Nanobody variants against methylmalonyl-CoA epimerase/lactoylglutathione lyase

The target, methylmalonyl-CoA epimerase/lactoylglutathione lyase: MEIDHVAIAVRDVEAAAKDYGRALGIEKIEYETVEGEGVRLAILRLGDARIELMQPTGDASPIAKFLEKRGEGLHHIALRTKDIDGEVSRMEGCGINFLGGIRGGSEGTRVTFIHPRSLHGVLAELCTTPSS

The starting nanobody, numbered sequentially along the chain: QVQLQESGGGLEQPGGSLRLSCATSGVGSFVLAMGWYRQAPGKQRELVATFIIGKSAKYADFVEGRFTISRDNAKNTVYLQMNGLRPEDTAVYYCHANLFNIMDLDEGDYWGQGTQVTVSS

Predicted complex (target, then binder):
């Protein structure tokens, strides 16, 4: 199991990307707007993992609601696995609570989420590798 | 914004059947529990049937095997099949959902506006 990405909620994605890029020595920053989710992303690649900085596109964005209640900071971590069914089964045996079953994601991925209560307030996503 | 969309209420004869449905919407919302409550005039809202993620469905004692809760995960819809209807089943039926939203990290209880079920005496 490996870290796939870390998602961080920020108020100004361009300013935050500049600071993260400087701190981590990353010059390539990819930007993307996900209009259906109300989020503008800056993506900083770090090996096979990435940092995703998330800015709300407007006041109706759920990320705006997150920022209002919690401030800037960690939103979730995503963990990549080759055997999501096996990992879910093992984790449930350890008393980890999931928000739901495994569901389909983008590009043939499968995803599920660990309730933050099981991880000291951190939302964790389990995902598979995208199909090519 | 989370919305619960109820349908299927109406007027029926004793012994008849109705099927209630409730669809949930909202990007990033996960169902932790979902079910049906009812409220007759002058009474408190009471549980009819519910499920909690990872557990078997629960039913109130007055259901007596006449109602079945089911879900269609592909449509984020829950159903209540009501058979053997009785005049005492007359009430407003409310869809209830306990949802967690992975976008804003909020957990909350949500209610539909209710659908009237009337069983003639």
């Amino acid at each position: 199991m490996e870290i796939d990405h870390v998602a961080i909620a920020v108020r100004d994605v361009e300013a935050a990307a500049k600071d993260y890029g400087r701190a981590l020595g990353i010059e390539k920053i990819e930007y993307e707007t996900v209009e259906g989710e109300g989020v503008r992303l800056a993506i900083l690649r770090l090996g096979d993992a990435r940092i995703e900085l998330m800015q709300p596109t407007g006041d109706a964005s759920p990320i705006a609601k997150f920022l209002e209640k919690r401030g800037e900071g960690l939103h979730h971590i995503a963990l990549r696995t080759k055997d999501i069914d096996g990992e879910v089964s093992r984790m449930e045996g350890c008393g980890i609570n999931f928000l739901g079953g495994i569901r389909g994601g983008s590009e043939g991925t499968r995803v599920t989420f660990i309730h933050p209560r099981s991880l000291h307030g951190v939302l964790a996503e389990l995902c598979t590798t995208p199909s090519s | 914004q989370v919305q619960l969309q109820e349908s299927g209420g109406g007027l029926e004869q004793p012994g008849g059947s109705l099927r209630l449905s409730c669809a949930t919407s909202g990007v990033g919302s996960f169902v932790l529990a979902m079910g049906w409550y009812r409220q007759a005039p002058g009474k408190q809202r009471e549980l009819v049937a519910t499920f909690i993620i990872g557990k078997s469905a629960k039913y109130a004692d007055f259901v007596e095997g006449r109602f079945t809760i089911s879900r269609d995960n592909a449509k984020n819809t829950v159903y209540l099949q009501m058979n053997g209807l009785r005049p005492e089943d007359t009430a407003v039926y409310y869809c209830h959902a306990n949802l967690f939203n992975i976008m804003d990290l909020d957990e909350g209880d949500y209610w539909g506006q209710g659908t009237q079920v009337t069983v003639s005496s």

Every structure and effect described here was computed, and none was measured.

The swap p.Met103Ile in the binder's CDR3 was predicted to weaken binding. Met103 had rested against the target's helical Pro62 and Ile63, with its backbone hydrogen-bonded to target His75. The variant could not be placed reliably, but branched isoleucine may fit poorly where a flexible methionine lay. The starting design remained the parent.

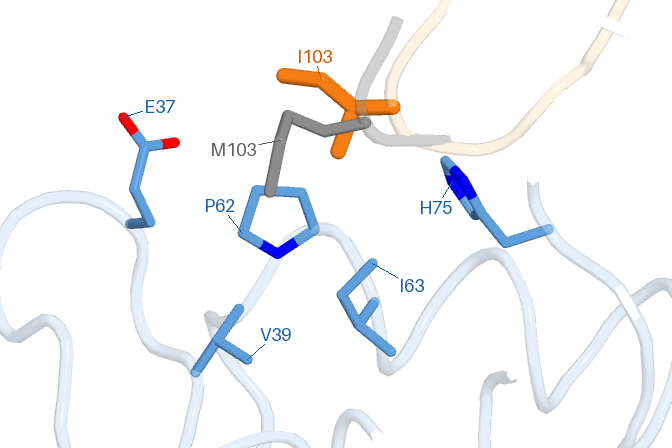
The p.Met103Ile site near target Pro62, Ile63 and His75, with the old side chain gray, the new one orange and target residues blue. Dashes in these pictures mark polar contacts in a single prediction; the text goes by what most predictions agree on, which may be fewer bonds.

Also in CDR3, p.Phe100Val was predicted to impair binding and was dropped. The phenyl ring had lain against target Leu99 and Pro116. No dependable model emerged, though valine is plausibly too small to cover that nonpolar patch.

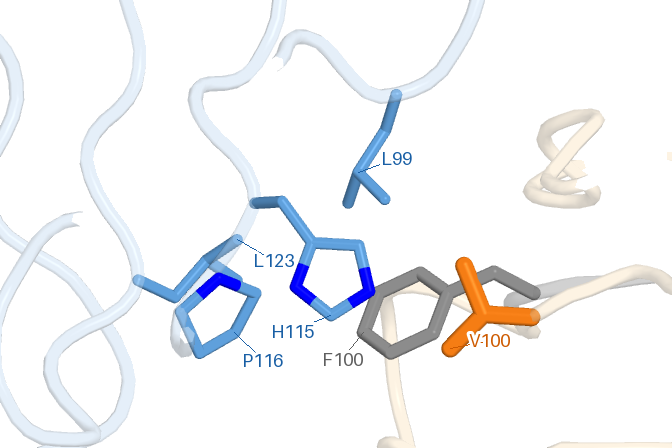
The p.Phe100Val site beside target Leu99, His115, Pro116 and Leu123.

With p.Ser29Trp/p.Met103Val, predicted binding was weaker, and the parent stayed. Ser29 in CDR1 had no stable target contact, whereas Met103 met target Pro62 and Ile63. The binding mode was uncertain; losing methionine is the likelier cause, although tryptophan may have contributed.

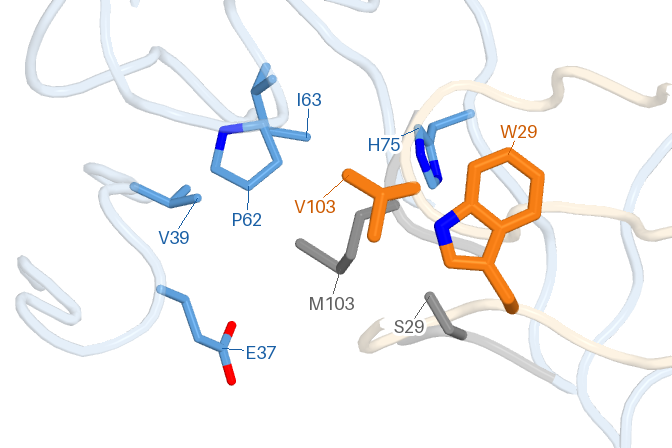
The p.Ser29Trp/p.Met103Val variant, with target Pro62, Ile63 and His75.

The combination p.Val27Thr/p.Phe30Val/p.Phe100Glu/p.Asp104Glu was predicted to be damaging and was set aside. In CDR1, Val27 had only grazed target Gly36, but Phe30 had covered target Leu99, Arg103 and Phe113. Asp104 had touched target Pro62. Removing both aromatic rings around Leu99 could explain the result, but no trustworthy complex was obtained.

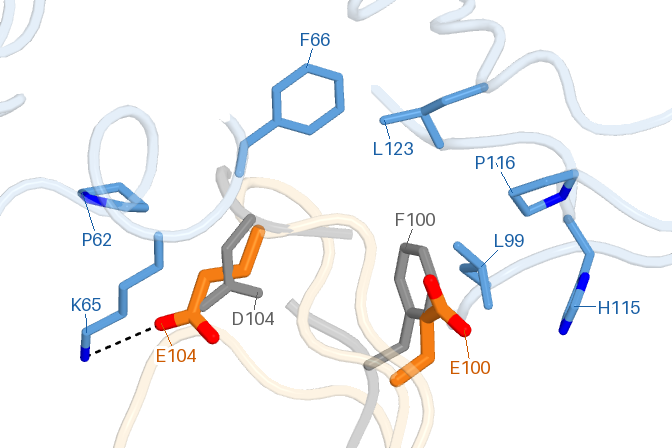
The p.Phe100Glu/p.Asp104Glu sites, with target Pro62, Leu99 and Pro116.

In CDR2, p.Ile53Tyr was predicted to strengthen binding. Isoleucine had contacted only target Gly100. Tyrosine spread along the target loop from Phe98 to Gly100 and hydrogen-bonded to the backbone of Gly100 and Gly101. Glycines leave backbone exposed, which probably suits a flat ring that also offers a hydroxyl. This variant became the parent.

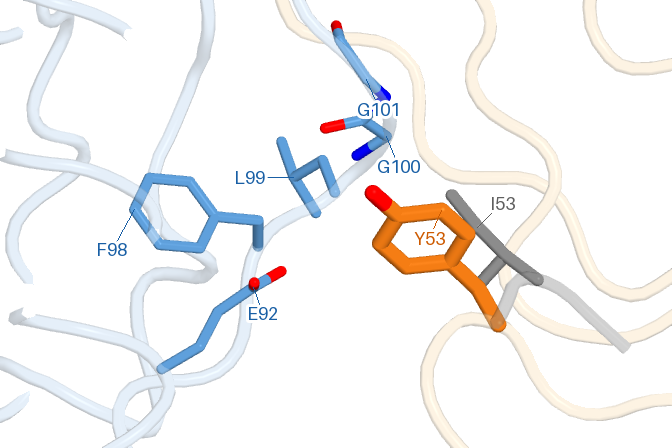
The p.Ile53Tyr site against target Phe98, Leu99, Gly100 and Gly101.

Next, p.Tyr53Lys/p.Phe100Tyr/p.Met103Asp/p.Asp106Ser was predicted to diminish binding and was discarded. It removed the new tyrosine, altered the nonpolar contacts at binder positions 100 and 103, and took away the acid that paired with target Lys69. Its placement was unreliable, and no swap could be singled out.

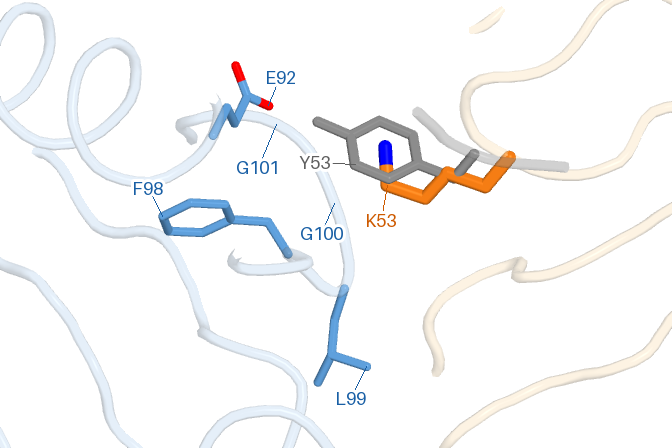
The p.Tyr53Lys site near target Glu92, Phe98 and Gly100.

Predicted binding was weaker for p.Ser29Ala/p.Phe30Ile/p.Val31Phe/p.Ile102Asn, which was not kept. Ser29 and Val31 had been marginal contacts, while Phe30 and Ile102 both leaned on target Phe113. A smaller and a more polar side chain may have covered that ring less well, though the variant's position was unresolved.

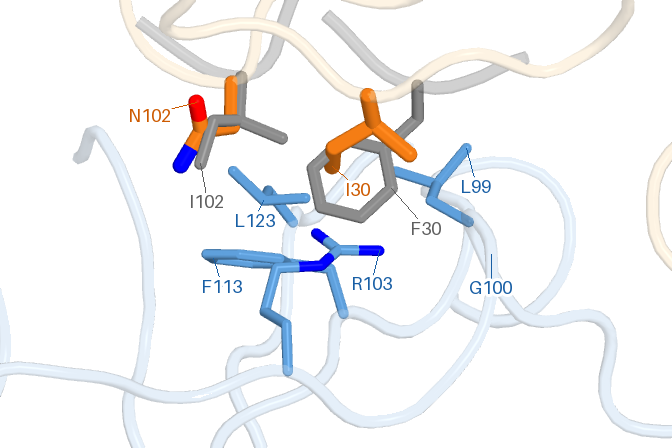
The p.Phe30Ile/p.Ile102Asn sites, with target Leu99, Phe113 and Leu123.

The variant p.Ser29Arg/p.Phe30Ile/p.Val31Ile/p.Phe100Leu was predicted to weaken binding greatly, leaving the parent in place. Both phenylalanines flanking target Leu99 became aliphatic, and an arginine arrived near target Arg103. Lost ring contacts and charge repulsion are both plausible, with no firm model to separate them.

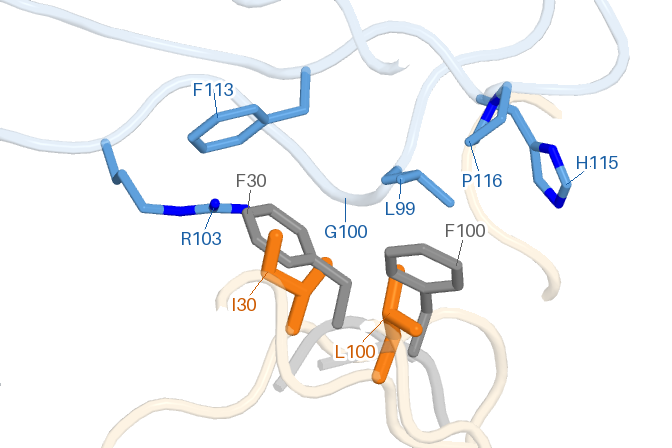
The p.Phe30Ile/p.Phe100Leu sites around target Leu99, Arg103 and Pro116.

The CDR3 swap p.Glu107Gln was predicted to be tolerated, with little change, and was not adopted. A salt bridge to target Arg117 gave way to a hydrogen bond with target His115. The charge therefore seemed dispensable when another polar contact was available.

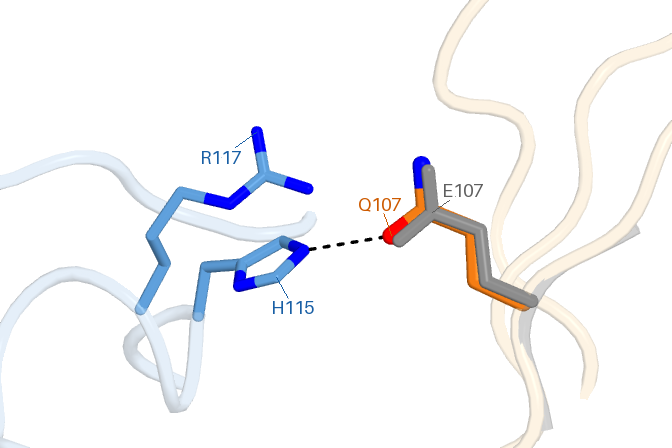
The p.Glu107Gln site beside target His115 and Arg117.

In CDR1, p.Gly28Phe/p.Leu32Tyr was predicted to boost binding and became the parent. Phe28 made no stable target contact, and Tyr32 met target Leu99 and His115 as leucine had. Binder Ser29 gained a backbone hydrogen bond to target Arg103, while Tyr53 lost its bond to target Gly100. These contacts did not clearly explain the gain.

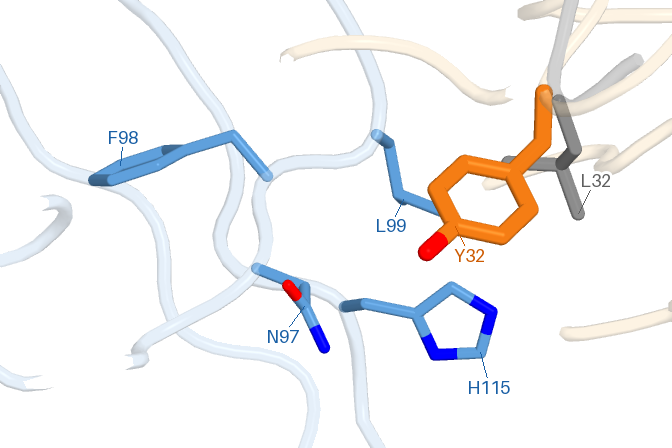
The p.Leu32Tyr site, with target Asn97, Leu99 and His115.

Predicted binding was stronger with p.Val31Pro, which was carried forward. Valine had merely brushed target Leu99; proline sat against target Gly100 and formed a backbone-to-backbone hydrogen bond with it. Binder Phe28 now reached target Glu37, and Tyr32 reached target Asn97 and Arg117, although Ser29 lost its hydrogen bond and Phe30 left target Gly100 and Phe113. Proline restricts the backbone and may have held CDR1 in a better-fitting shape.

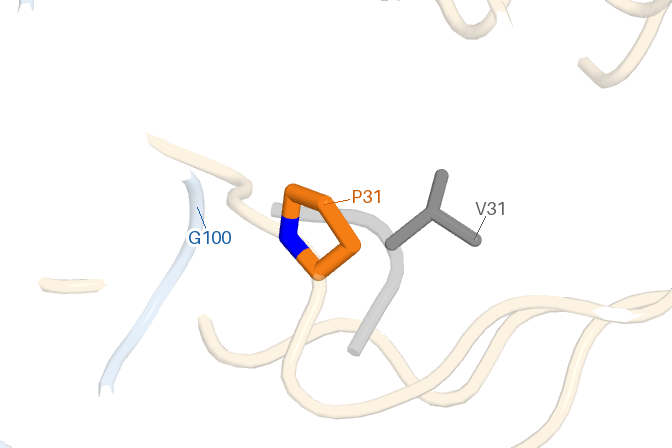
The p.Val31Pro site next to target Gly100.

The pair p.Tyr32Phe/p.Ile52Phe was predicted to leave binding about the same, so the parent stayed. Phe32 kept tyrosine's contacts with target Asn97, His115 and Arg117, suggesting that the hydroxyl mattered little. In CDR2, Ile52 had scarcely reached target Asn97, and Phe52 found no lasting partner.

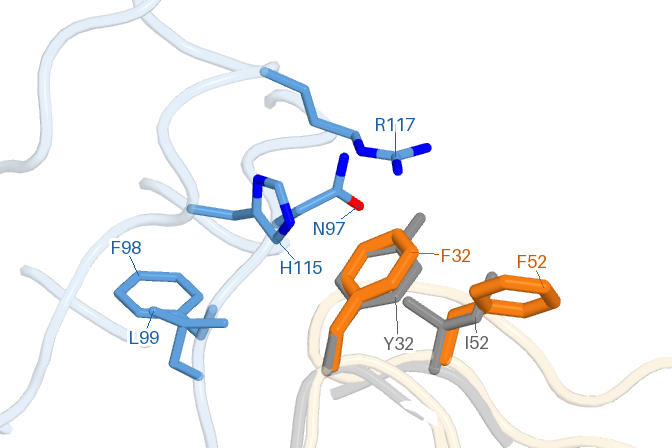
The p.Tyr32Phe/p.Ile52Phe variant, with target Asn97, His115 and Arg117.

The swap p.Tyr32Glu was predicted to impair binding severely and was dropped. Glutamate formed a salt bridge with target Arg117 and a hydrogen bond with His115, but gave up the contact with Asn97. The backbone bonds from binder Pro31 to target Gly100 and from Tyr53 to target Phe98 also disappeared. Despite some contacts gained elsewhere, a complementary charge apparently could not replace a ring that helped seat the neighboring loops.

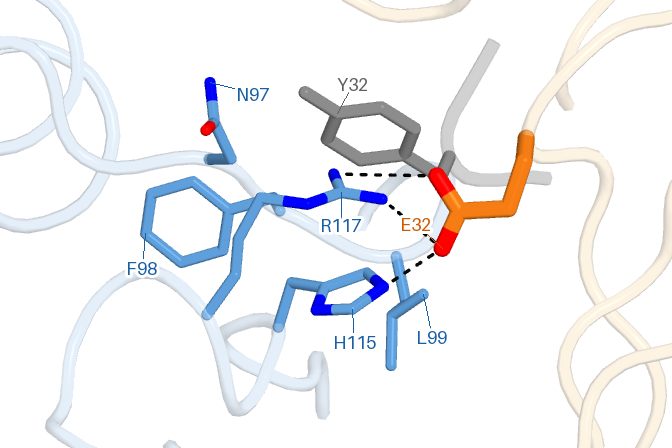
The p.Tyr32Glu site among target Asn97, His115 and Arg117.

In CDR3, p.Asp104Thr was predicted to be neutral and was not retained. Threonine kept the contact with target Pro62 and added one with Lys65 on the same helix. An acid seemed unnecessary here.

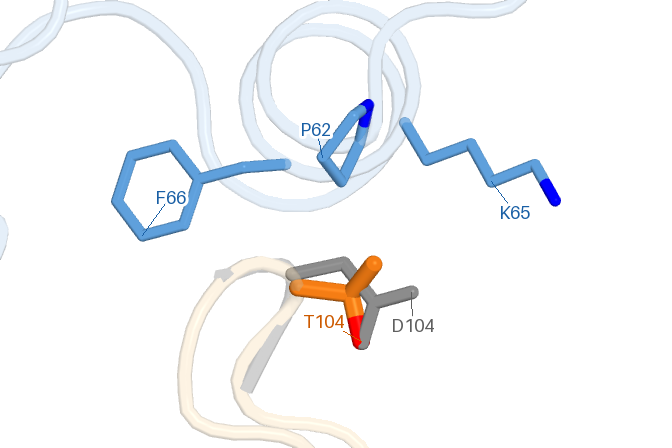
The p.Asp104Thr site beside target Pro62, Lys65 and Phe66.

For p.Phe28Gly/p.Tyr53Leu/p.Ile102Thr/p.Asp106Glu, predicted binding was much weaker, and the parent stood. Gly28 lost the contacts with target Glu37 and Pro62. Leu53 touched only target Asn97, abandoning Phe98, Gly100 and Gly101, and binder Pro31 also left Gly100. Glu106 touched target Lys69 without a salt bridge, while Thr102 still met target Phe113. The loosened hold on the target's glycine-containing loop may have mattered, but no swap was isolated.

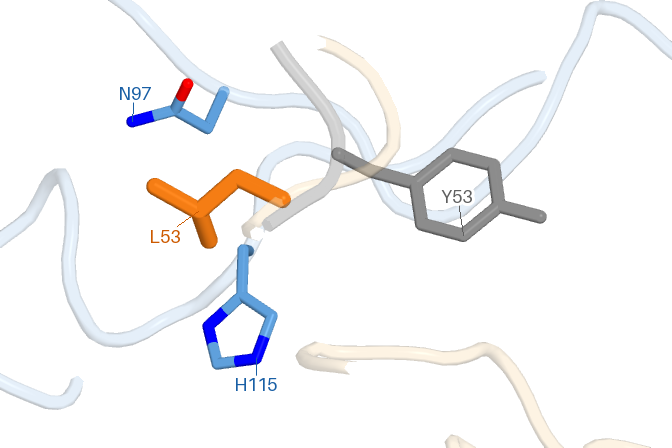
The p.Tyr53Leu site near target Asn97 and His115, with the old binder laid onto the new pose.

The variant p.Tyr32Phe/p.Phe100Glu was predicted to be highly damaging and was discarded. It yielded no credible complex. Because Phe32 had been tolerated in another pairing, suspicion fell on Glu100, which put a charge where a ring had met target Leu99, His115 and Pro116.

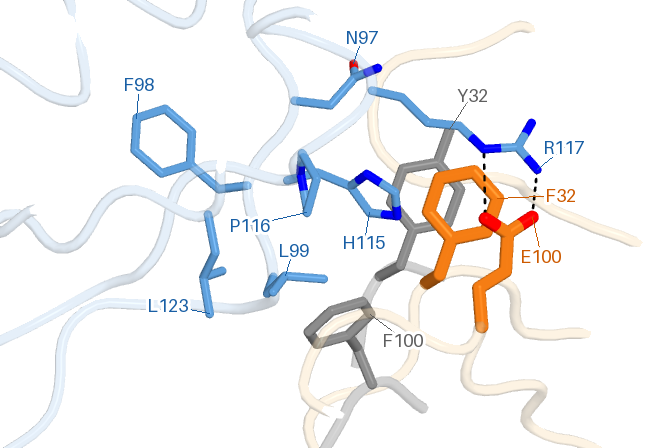
The p.Tyr32Phe/p.Phe100Glu sites, with target Leu99, His115, Pro116 and Arg117.

The combination p.Lys55Glu/p.Ile102Thr/p.Asp104Thr/p.Leu105Gly was predicted to improve binding and became the parent. In CDR2, Glu55 hydrogen-bonded to target Asn97, which lysine had hardly reached, and Ile52 and Tyr53 also engaged that residue. Thr102 stayed against target Phe113 and added a backbone bond to His75, while Thr104 met target Pro62 and Lys65. Gly105 gave up leucine's contacts with target Phe66 and Arg70 but bonded through its backbone to Lys69. The added hydrogen bonds may have helped. Thr104 alone had been neutral, and the other swaps' shares were unknown.

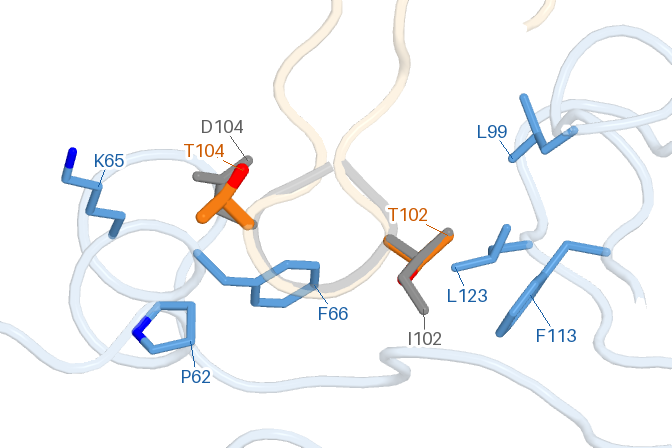
The p.Ile102Thr/p.Asp104Thr sites, with target Pro62, Lys65 and Phe113.

With p.Met103Pro/p.Asp106Leu, predicted binding was far weaker, and the parent was kept. Proline lacks a backbone NH and may have disrupted the bond to target His75 as well as methionine's fit against Pro62 and Ile63. Leucine could not preserve the salt bridge to target Lys69. No reliable arrangement was found to confirm either explanation.

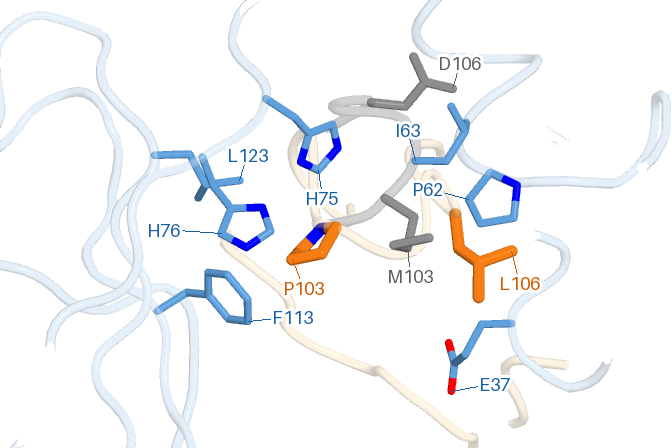
The p.Met103Pro/p.Asp106Leu variant, with target Pro62, Ile63 and His75.

The best design overall carried p.Gly28Phe/p.Val31Pro/p.Leu32Tyr/p.Ile53Tyr/p.Lys55Glu/p.Ile102Thr/p.Asp104Thr/p.Leu105Gly. Its predicted binding was far stronger than that of the starting nanobody, and its interface was modelled with confidence.

Its sequence: QVQLQESGGGLEQPGGSLRLSCATSGVFSFPYAMGWYRQAPGKQRELVATFIYGESAKYADFVEGRFTISRDNAKNTVYLQMNGLRPEDTAVYYCHANLFNTMTGDEGDYWGQGTQVTVSS

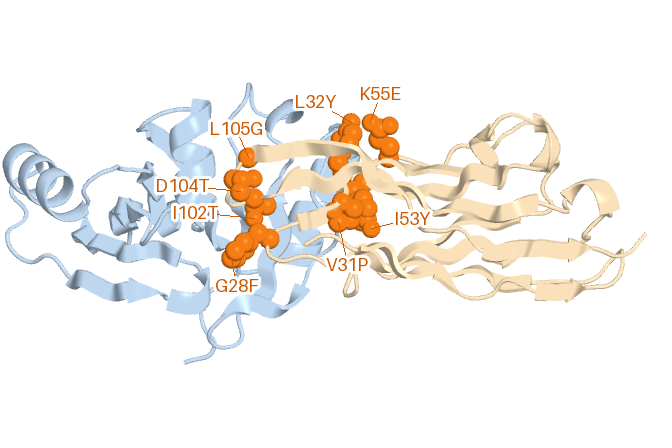
The whole final complex, with the target pale blue, the binder pale orange and side chains that differ from the start as orange spheres.

Against this target, the predictions favor a binder that grips the loop from Asn97 to Gly101 with rings and backbone hydrogen bonds. That means proline at binder position 31, an aromatic residue at 32 and tyrosine at 53. In CDR3, they favor phenylalanine at 100 against target Leu99 and Pro116, and methionine at 103 against target Pro62 and Ile63. Phe28, Phe30, Glu55 and Asp106, the partner of target Lys69, are worth keeping, although they were only changed in combinations. Binder positions 104 and 107 accepted neutral polar residues, and the best design accommodated threonine at 102 and glycine at 105.

The predictions disfavor shrinking or charging Phe100, putting a branched side chain in place of Met103, and trading the ring at 32 for an acid, even when that creates a salt bridge.